Engineer: This site on Sphingomonas ribonuclease HI mixes exposed strand backbone, a loop proline, and helices with greasy and charged side chains. How does a nanobody cover all that?

The target is: MKLFFDGGWRPATGMETAVVIGGRHHVEQAGPGNAMDAEWLALIRAATIARDLGIADPVLIGDAAAVIAQAAGTVRCPPSCINHHRRFHAVAASLPKWRLRHVKRSHNLAGIALARLHPR

The starting nanobody is: QVQLVESGGGLVQAGDSLRLSCAASGRTDSLYLMGWFRQAPGKERERVASIYLGGGSTDYADSVKGRFTISRDNAKRTLYLQMNTLKPEDTAVYYCAAFSYDGKVYWGQGTQVTVSS

Folding the sequences together gives this model.
């Protein structure tokens, strides 16, 4: 089961997260912050949704290459993100399996969901 | 699972200071961010100040920068808002909010701040 995630940040409205699974959109405001934190929060929420729905082998898909690499353990997580990293792995530990995948921004369904919050 | 209780509001004169407190109880280990929001009559609720619980990074609305200071006492699980040089425009109900990694946002009941000229 594929879960797309994307985090966004705007000065006026703060952080936003989207998770898309099937045709269902899970969009939430996440408070003041920055774009990197929003991406981590979106990943954590994707893992949380997969856990709560009982998905046995979720594929967590996003376009934030740095977050994906840090979560996968292929690059070192910076100190500013260490609490997010710990939270992700705590949630992911409750999943039987899980996989991370990077896609281009144009292929990220969660990014499309966030764009709809801010019509032109 | 998280309860927030604000205190410290009241009636003051322009130029005065107040300190708001927000006591957090319950399952606070999942929180990543806390903040103060306010709502004046006939207006939408707006962000005043926020603080990350892991690193202590803070953020402020432009209208309160230099006058308000957010802080947290980790041992007491208490969030503070020091409000200096208060203006009539600061009159509002002030709400404490806490943001959880599970996507839930917890709100207190609010405390009234009234600033007279």

Analyst: Mainly with its CDR loops. Numbering is sequential along each chain, not by an antibody scheme, and substitutions are always in the binder. Every structure and outcome here is computed, not measured.

Engineer: Is p.Tyr32Glu, in CDR1, a gain-of-binding variant?

Analyst: No, it is predicted to lose binding. Tyr32 hydrogen-bonds to the target's Ala30 backbone and rests against its Leu41. Glutamate yields no reliable pose, perhaps because a charge replaces the ring covering that leucine.

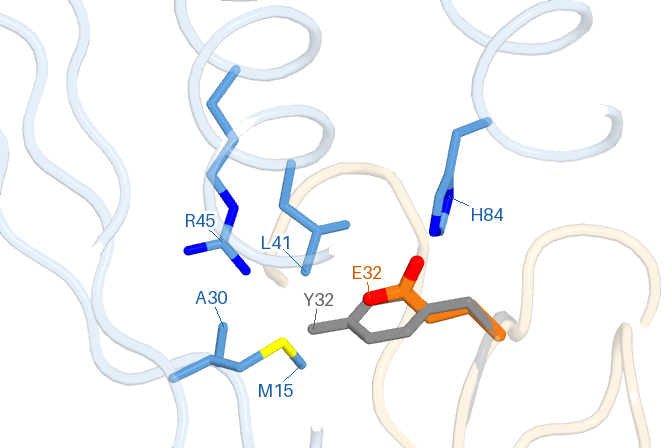
p.Tyr32Glu overlaid on the earlier pose near target Ala30 and Leu41, with the old side chain gray, the new orange and target residues blue. The close-ups each come from a single predicted structure, whose polar contacts are dashed; a bond that most other predictions lack is treated as absent in the text.

Engineer: What would you expect from p.Ser100Lys with p.Gly103Arg, in CDR3?

Analyst: Weaker binding, likely. Ser100 has no stable contact, and Gly103 grazes target Glu28 and Arg45. The variant's placement is uncertain; added positive charge near Arg45 might hurt, but neither substitution is isolated.

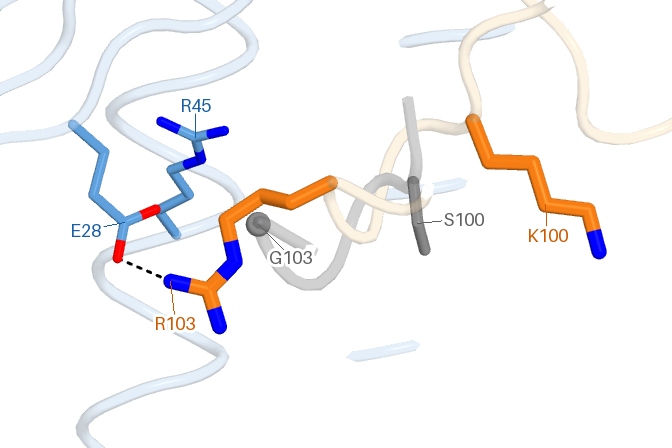
p.Ser100Lys and p.Gly103Arg, with target Glu28 and Arg45.

Engineer: Is the binder worse after p.Ser50Tyr with p.Tyr101Gly?

Analyst: Yes, it is predicted to bind worse, with no dependable pose. Ser50 in CDR2 touches target Pro32. Tyr101 in CDR3 lies against the target's helical Leu41, Ile44, His84 and Arg87, hydrogen-bonding to His84. Losing that ring or crowding the proline could each be responsible.

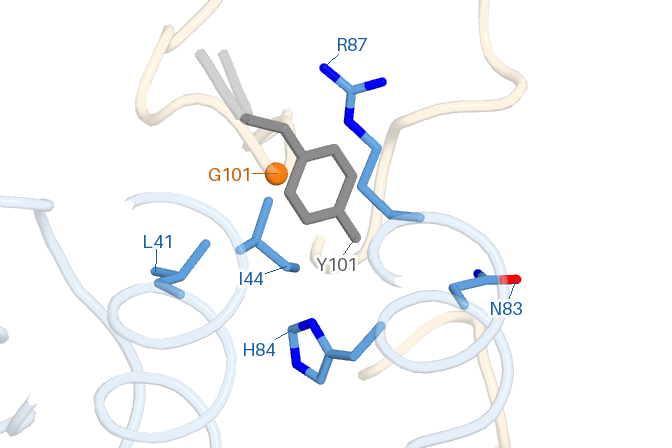
p.Tyr101Gly, with target Leu41, Ile44, His84 and Arg87.

Engineer: Does p.Phe99Met, in CDR3, gain binding?

Analyst: No, the prediction is a loss. Phe99 covers target Ala30 and Gly31, while methionine leaves the docking unresolved. A flat ring may suit this stretch of strand better than a flexible chain.

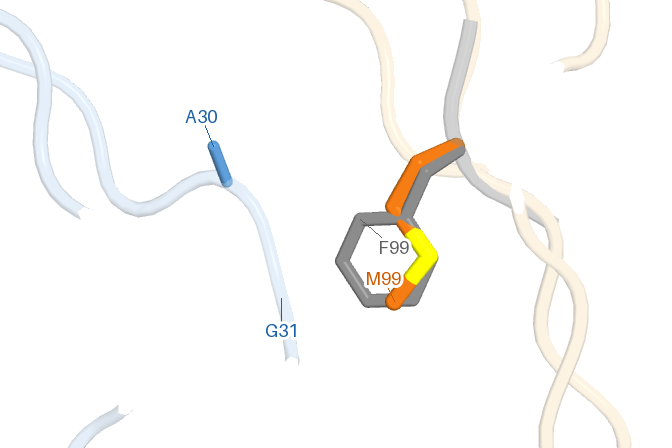
p.Phe99Met overlaid on the earlier pose, with target Ala30 and Gly31.

Engineer: What should p.Tyr52Phe with p.Phe99Leu do?

Analyst: Expect weaker binding. Tyr52 in CDR2 contacts target Gly33 and Asp37, hydrogen-bonding to Asp37 and the Pro32 backbone. Its hydroxyl and the Phe99 ring go together, and no clear pose remains to separate their effects.

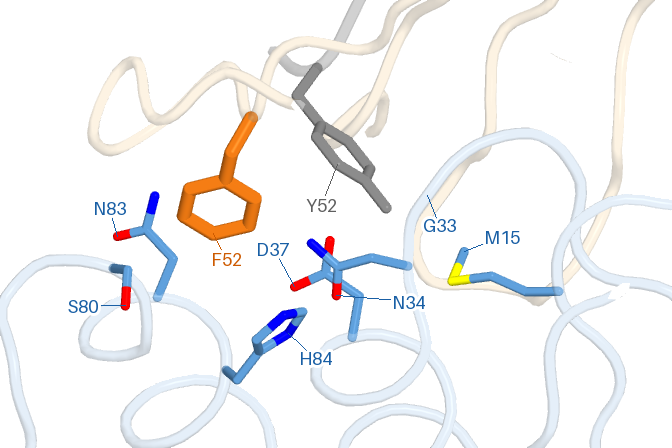
p.Tyr52Phe, with target Met15, Gly33, Asp37 and His84.

Engineer: Is p.Leu33Val, in CDR1, worse than the current lead?

Analyst: No, it is predicted to bind far better and becomes the current lead. Leucine touches target Gly31 and Pro32; valine keeps only the proline. The contacts don't explain so large a gain, though a shorter side chain may let its neighbours seat better.

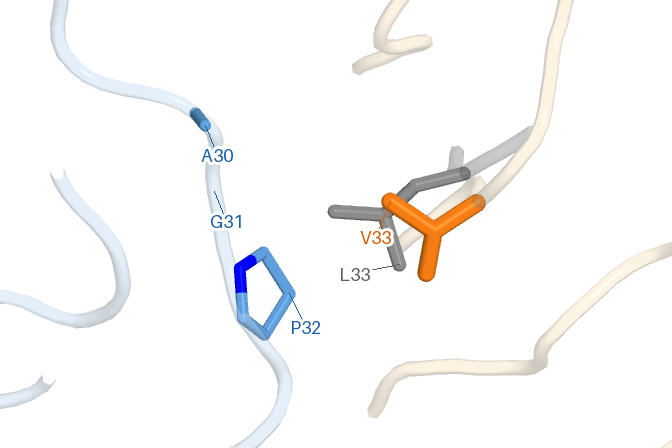
p.Leu33Val, with target Gly31 and Pro32.

Engineer: Would p.Phe99Lys count as a gain?

Analyst: No, it is a large predicted loss. In the current lead, Phe99 spans target Ala30, Gly31 and Pro32. Lysine gives no credible pose, plausibly because it offers a charge where a flat nonpolar face fits.

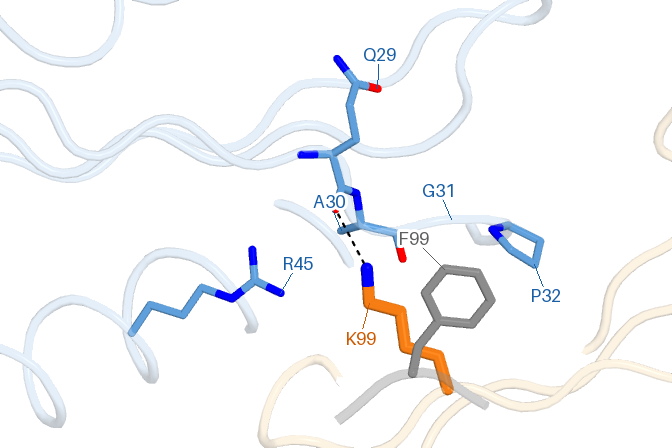
p.Phe99Lys, with target Ala30, Gly31 and Pro32.

Engineer: What do you expect of p.Asp102His, in CDR3?

Analyst: Much weaker binding, probably. Asp102 forms a salt bridge with target Arg87. Histidine lacks the negative charge, which may be why the complex no longer settles.

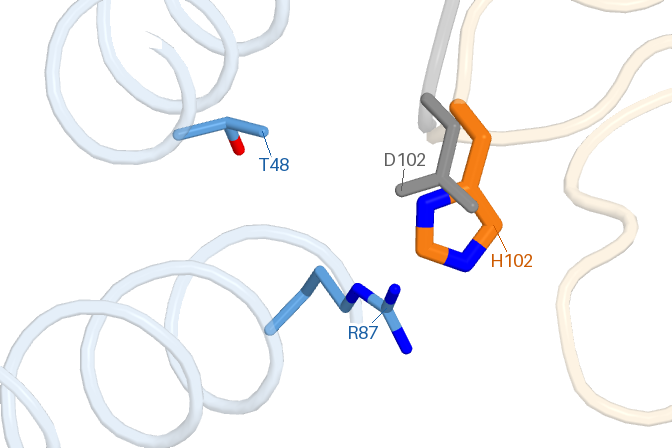
p.Asp102His, with target Thr48 and Arg87.

Engineer: Does p.Leu31Ile with p.Phe99Gly make a worse binder?

Analyst: Yes, in the prediction. Binder position 31 has no lasting contact either way, and Gly99 only brushes the patch phenylalanine covers. The pose shifts: framework Phe37 meets target Ala12, Thr13 and Gly14, while Tyr52 loses target Gly33 and its Pro32 hydrogen bond, and Tyr101 no longer rests on His84. The missing ring is the likelier cause, though not isolated.

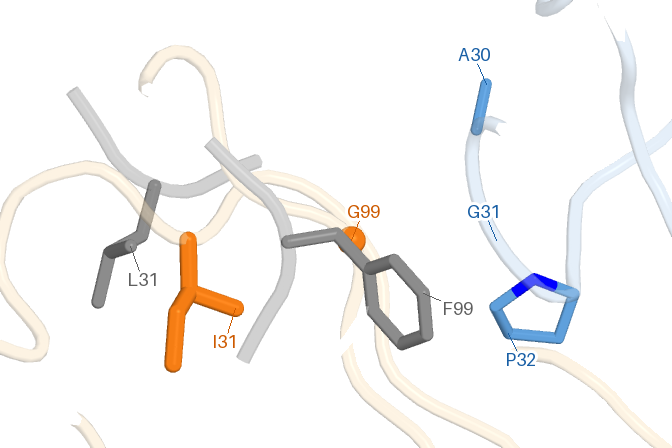
p.Leu31Ile and p.Phe99Gly, with target Ala30, Gly31 and Pro32.

Engineer: Is p.Val33Ala with p.Gly54Asp a gain-of-binding variant?

Analyst: No, predicted binding drops sharply, without a trustworthy pose. Val33 sits on target Pro32, and Gly54 in CDR2 skims target Asn83. Alanine may be too small, or aspartate may intrude.

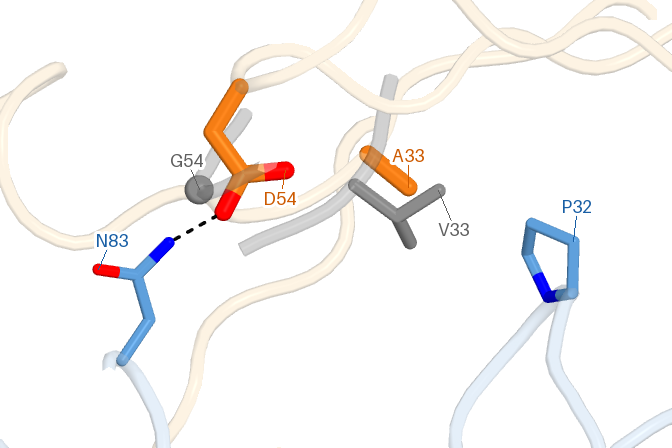
p.Val33Ala and p.Gly54Asp, with target Pro32 and Asn83.

Engineer: What would p.Tyr101Gln do?

Analyst: Expect far weaker binding. Glutamine can hydrogen-bond, but lacks the broad ring that meets target Leu41, Ile44, His84 and Arg87, and no convincing pose emerges.

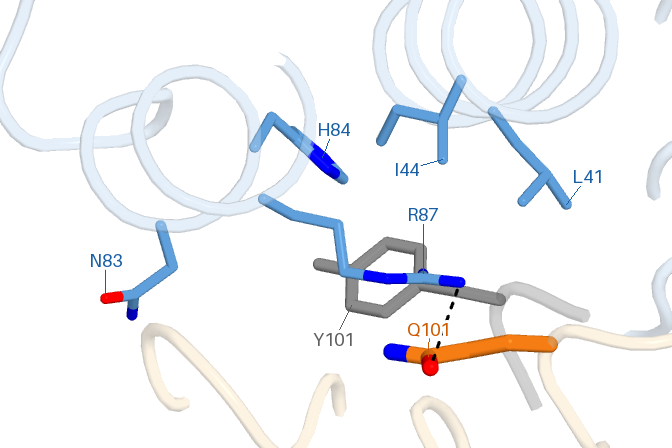
p.Tyr101Gln, with target Leu41, Ile44, His84 and Arg87.

Engineer: Is p.Tyr52Phe alone worse than the current lead?

Analyst: No, it is predicted to bind better and is carried forward. The hydrogen bonds to target Pro32 and Asp37 go, but the ring keeps Gly33 and Asp37 and reaches Met15 and His84. Tyr101 also gains a hydrogen bond to the His84 backbone. The hydroxyl seems dispensable, so the earlier paired loss may reflect Leu99 or the Leu33 background.

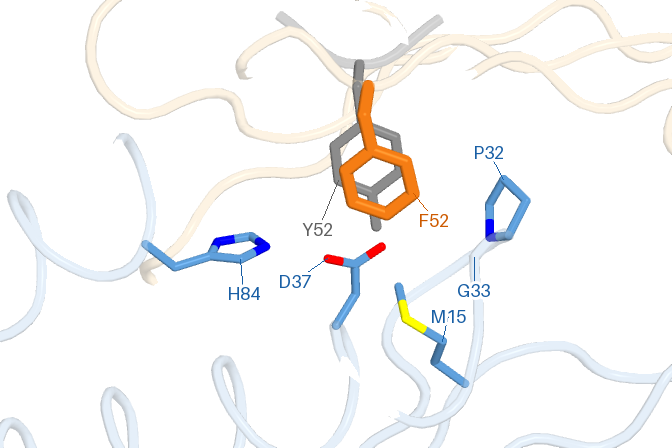
p.Tyr52Phe, with target Met15, Gly33, Asp37 and His84.

Engineer: On this lead, does p.Tyr101Gln gain binding?

Analyst: No, the predicted loss is again large, and the pose uncertain. Tyr101 now hydrogen-bonds to both the side chain and backbone of target His84; glutamine apparently cannot stand in.

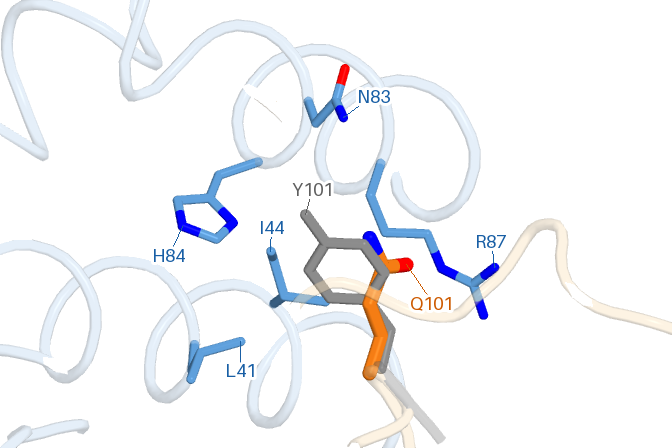
p.Tyr101Gln overlaid on the earlier pose, with target Leu41, Ile44, His84 and Arg87.

Engineer: What would you expect from p.Tyr101Ile?

Analyst: Much weaker binding, likely, with no firm placement. Isoleucine is greasy like target Leu41 and Ile44, but has neither tyrosine's reach nor a hydroxyl for His84. Hydrophobicity alone seems insufficient.

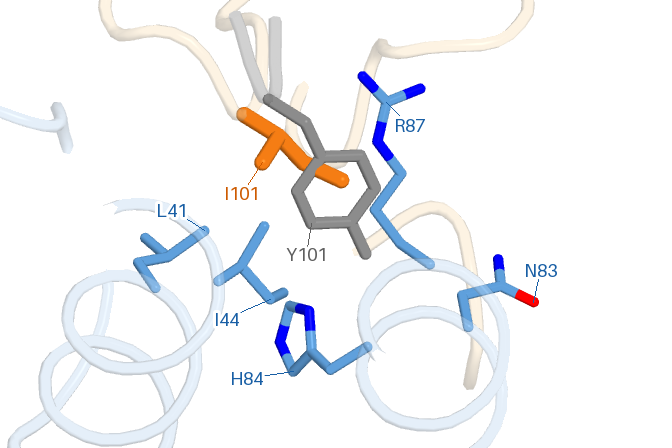
p.Tyr101Ile overlaid on the earlier pose, with target Leu41, Ile44 and His84.

Engineer: Is the binder worse after p.Phe52Lys with p.Gly103Leu?

Analyst: No, modelled binding improves, and both enter the current lead. Lys52 gives up target Met15, Gly33 and His84 but forms a salt bridge with Asp37. Leu103 lies against target Glu28 and Arg45, which glycine hardly reaches. Charge pairing, added packing or both could explain it.

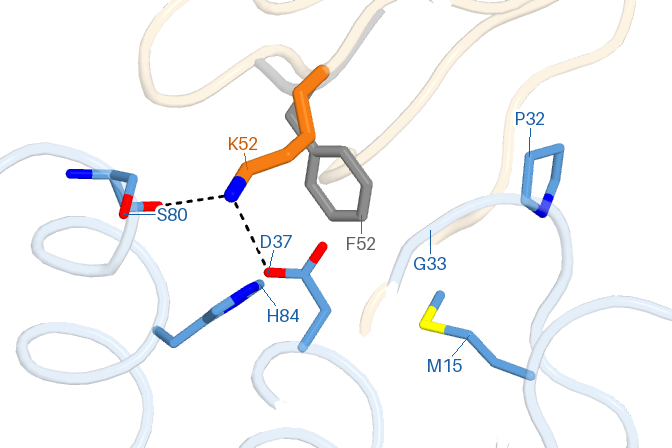
p.Phe52Lys, with target Met15, Gly33, Asp37 and His84.

Engineer: Should p.Ser30Asp with p.Val33Trp, in CDR1, count as a gain?

Analyst: No, it is a large predicted loss. Ser30 just brushes target Arg87, whereas Asp30 forms a salt bridge with it. Trp33 keeps target Pro32 and adds Gly33, and Leu103 gains target Ala30. These added contacts don't explain the loss; tryptophan's bulk is one untested possibility.

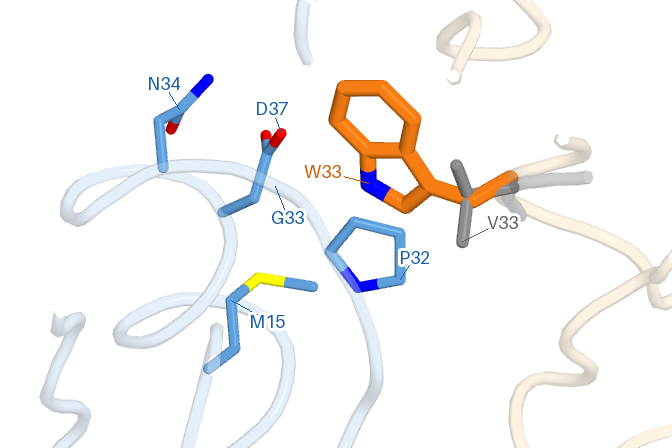
p.Val33Trp, with target Pro32 and Gly33.

Engineer: What should p.Tyr101Trp do?

Analyst: Expect far weaker binding, with no reliable pose. Tryptophan is aromatic, but wider and with its donor elsewhere, so it may fit neither the space by target Leu41 and Ile44 nor the bonding to His84.

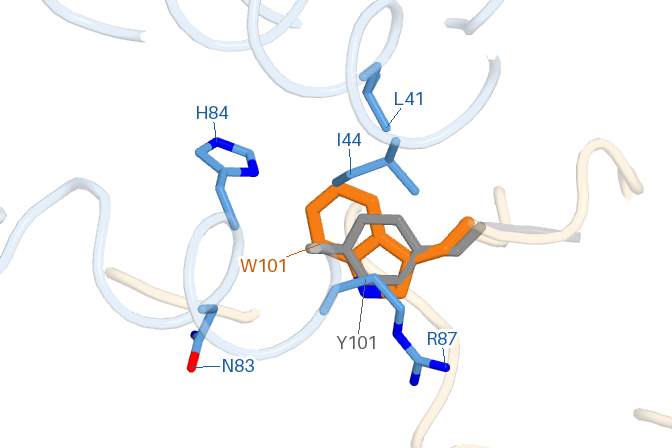
p.Tyr101Trp, with target Leu41, Ile44, His84 and Arg87.

Engineer: Is p.Tyr32Leu worse than the current lead?

Analyst: Yes, far worse in the prediction. Leucine loses the target's Ala30 backbone hydrogen bond and Leu41 contact, merely grazing Met15 and His84. Leu103 picks up Leu41 while Tyr101 loses it. As with glutamate, this suggests a need for tyrosine's ring and hydroxyl.

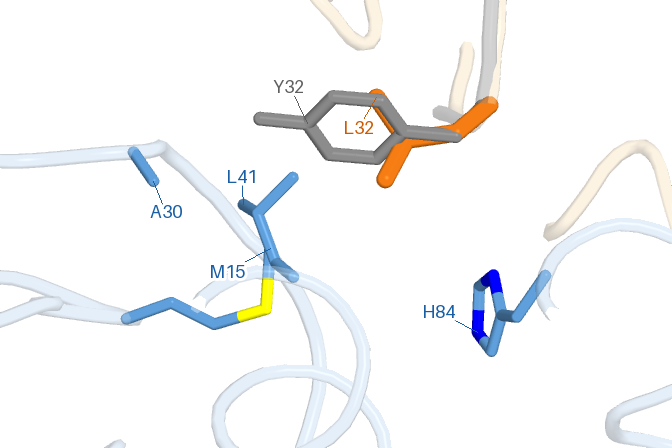
p.Tyr32Leu, with target Met15, Ala30, Leu41 and His84.

Engineer: Which design is best overall?

Analyst: The one with p.Leu33Val, p.Tyr52Lys and p.Gly103Leu, predicted to bind far better than the start, with a confidently modelled interface.

Its sequence is: QVQLVESGGGLVQAGDSLRLSCAASGRTDSLYVMGWFRQAPGKERERVASIKLGGGSTDYADSVKGRFTISRDNAKRTLYLQMNTLKPEDTAVYYCAAFSYDLKVYWGQGTQVTVSS

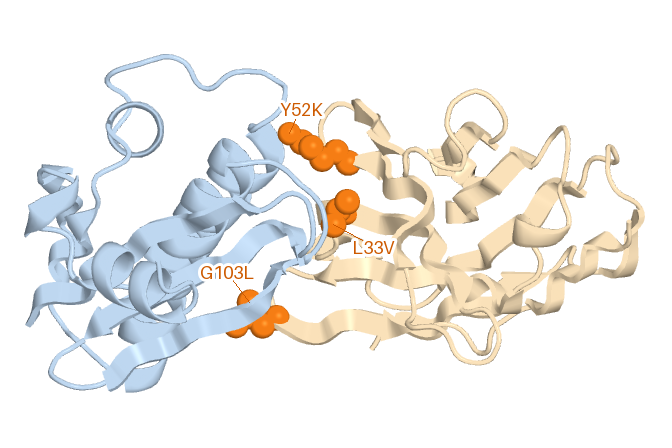
The final complex, with the target pale blue, the binder pale orange and side chains that differ from the start as orange spheres.

Engineer: So what does this target want?

Analyst: The predictions favor keeping the binder's Tyr32 for the target's Ala30 backbone and Leu41, Phe99 for the flat stretch from Ala30 to Pro32, and Tyr101 for the helical patch around His84. Target Pro32 suits a compact valine at binder position 33, alongside the binder's Arg47 and Ser50.

At binder position 52, phenylalanine is favored over tyrosine, and lysine facing target Asp37 does better still when paired with Leu103 against target Glu28 and Arg45. Keeping Asp102 near target Arg87 is also favored.

The predictions argue against replacing Tyr32, Phe99 or Tyr101, and against judging by contacts alone: a step can add a salt bridge and still fare far worse.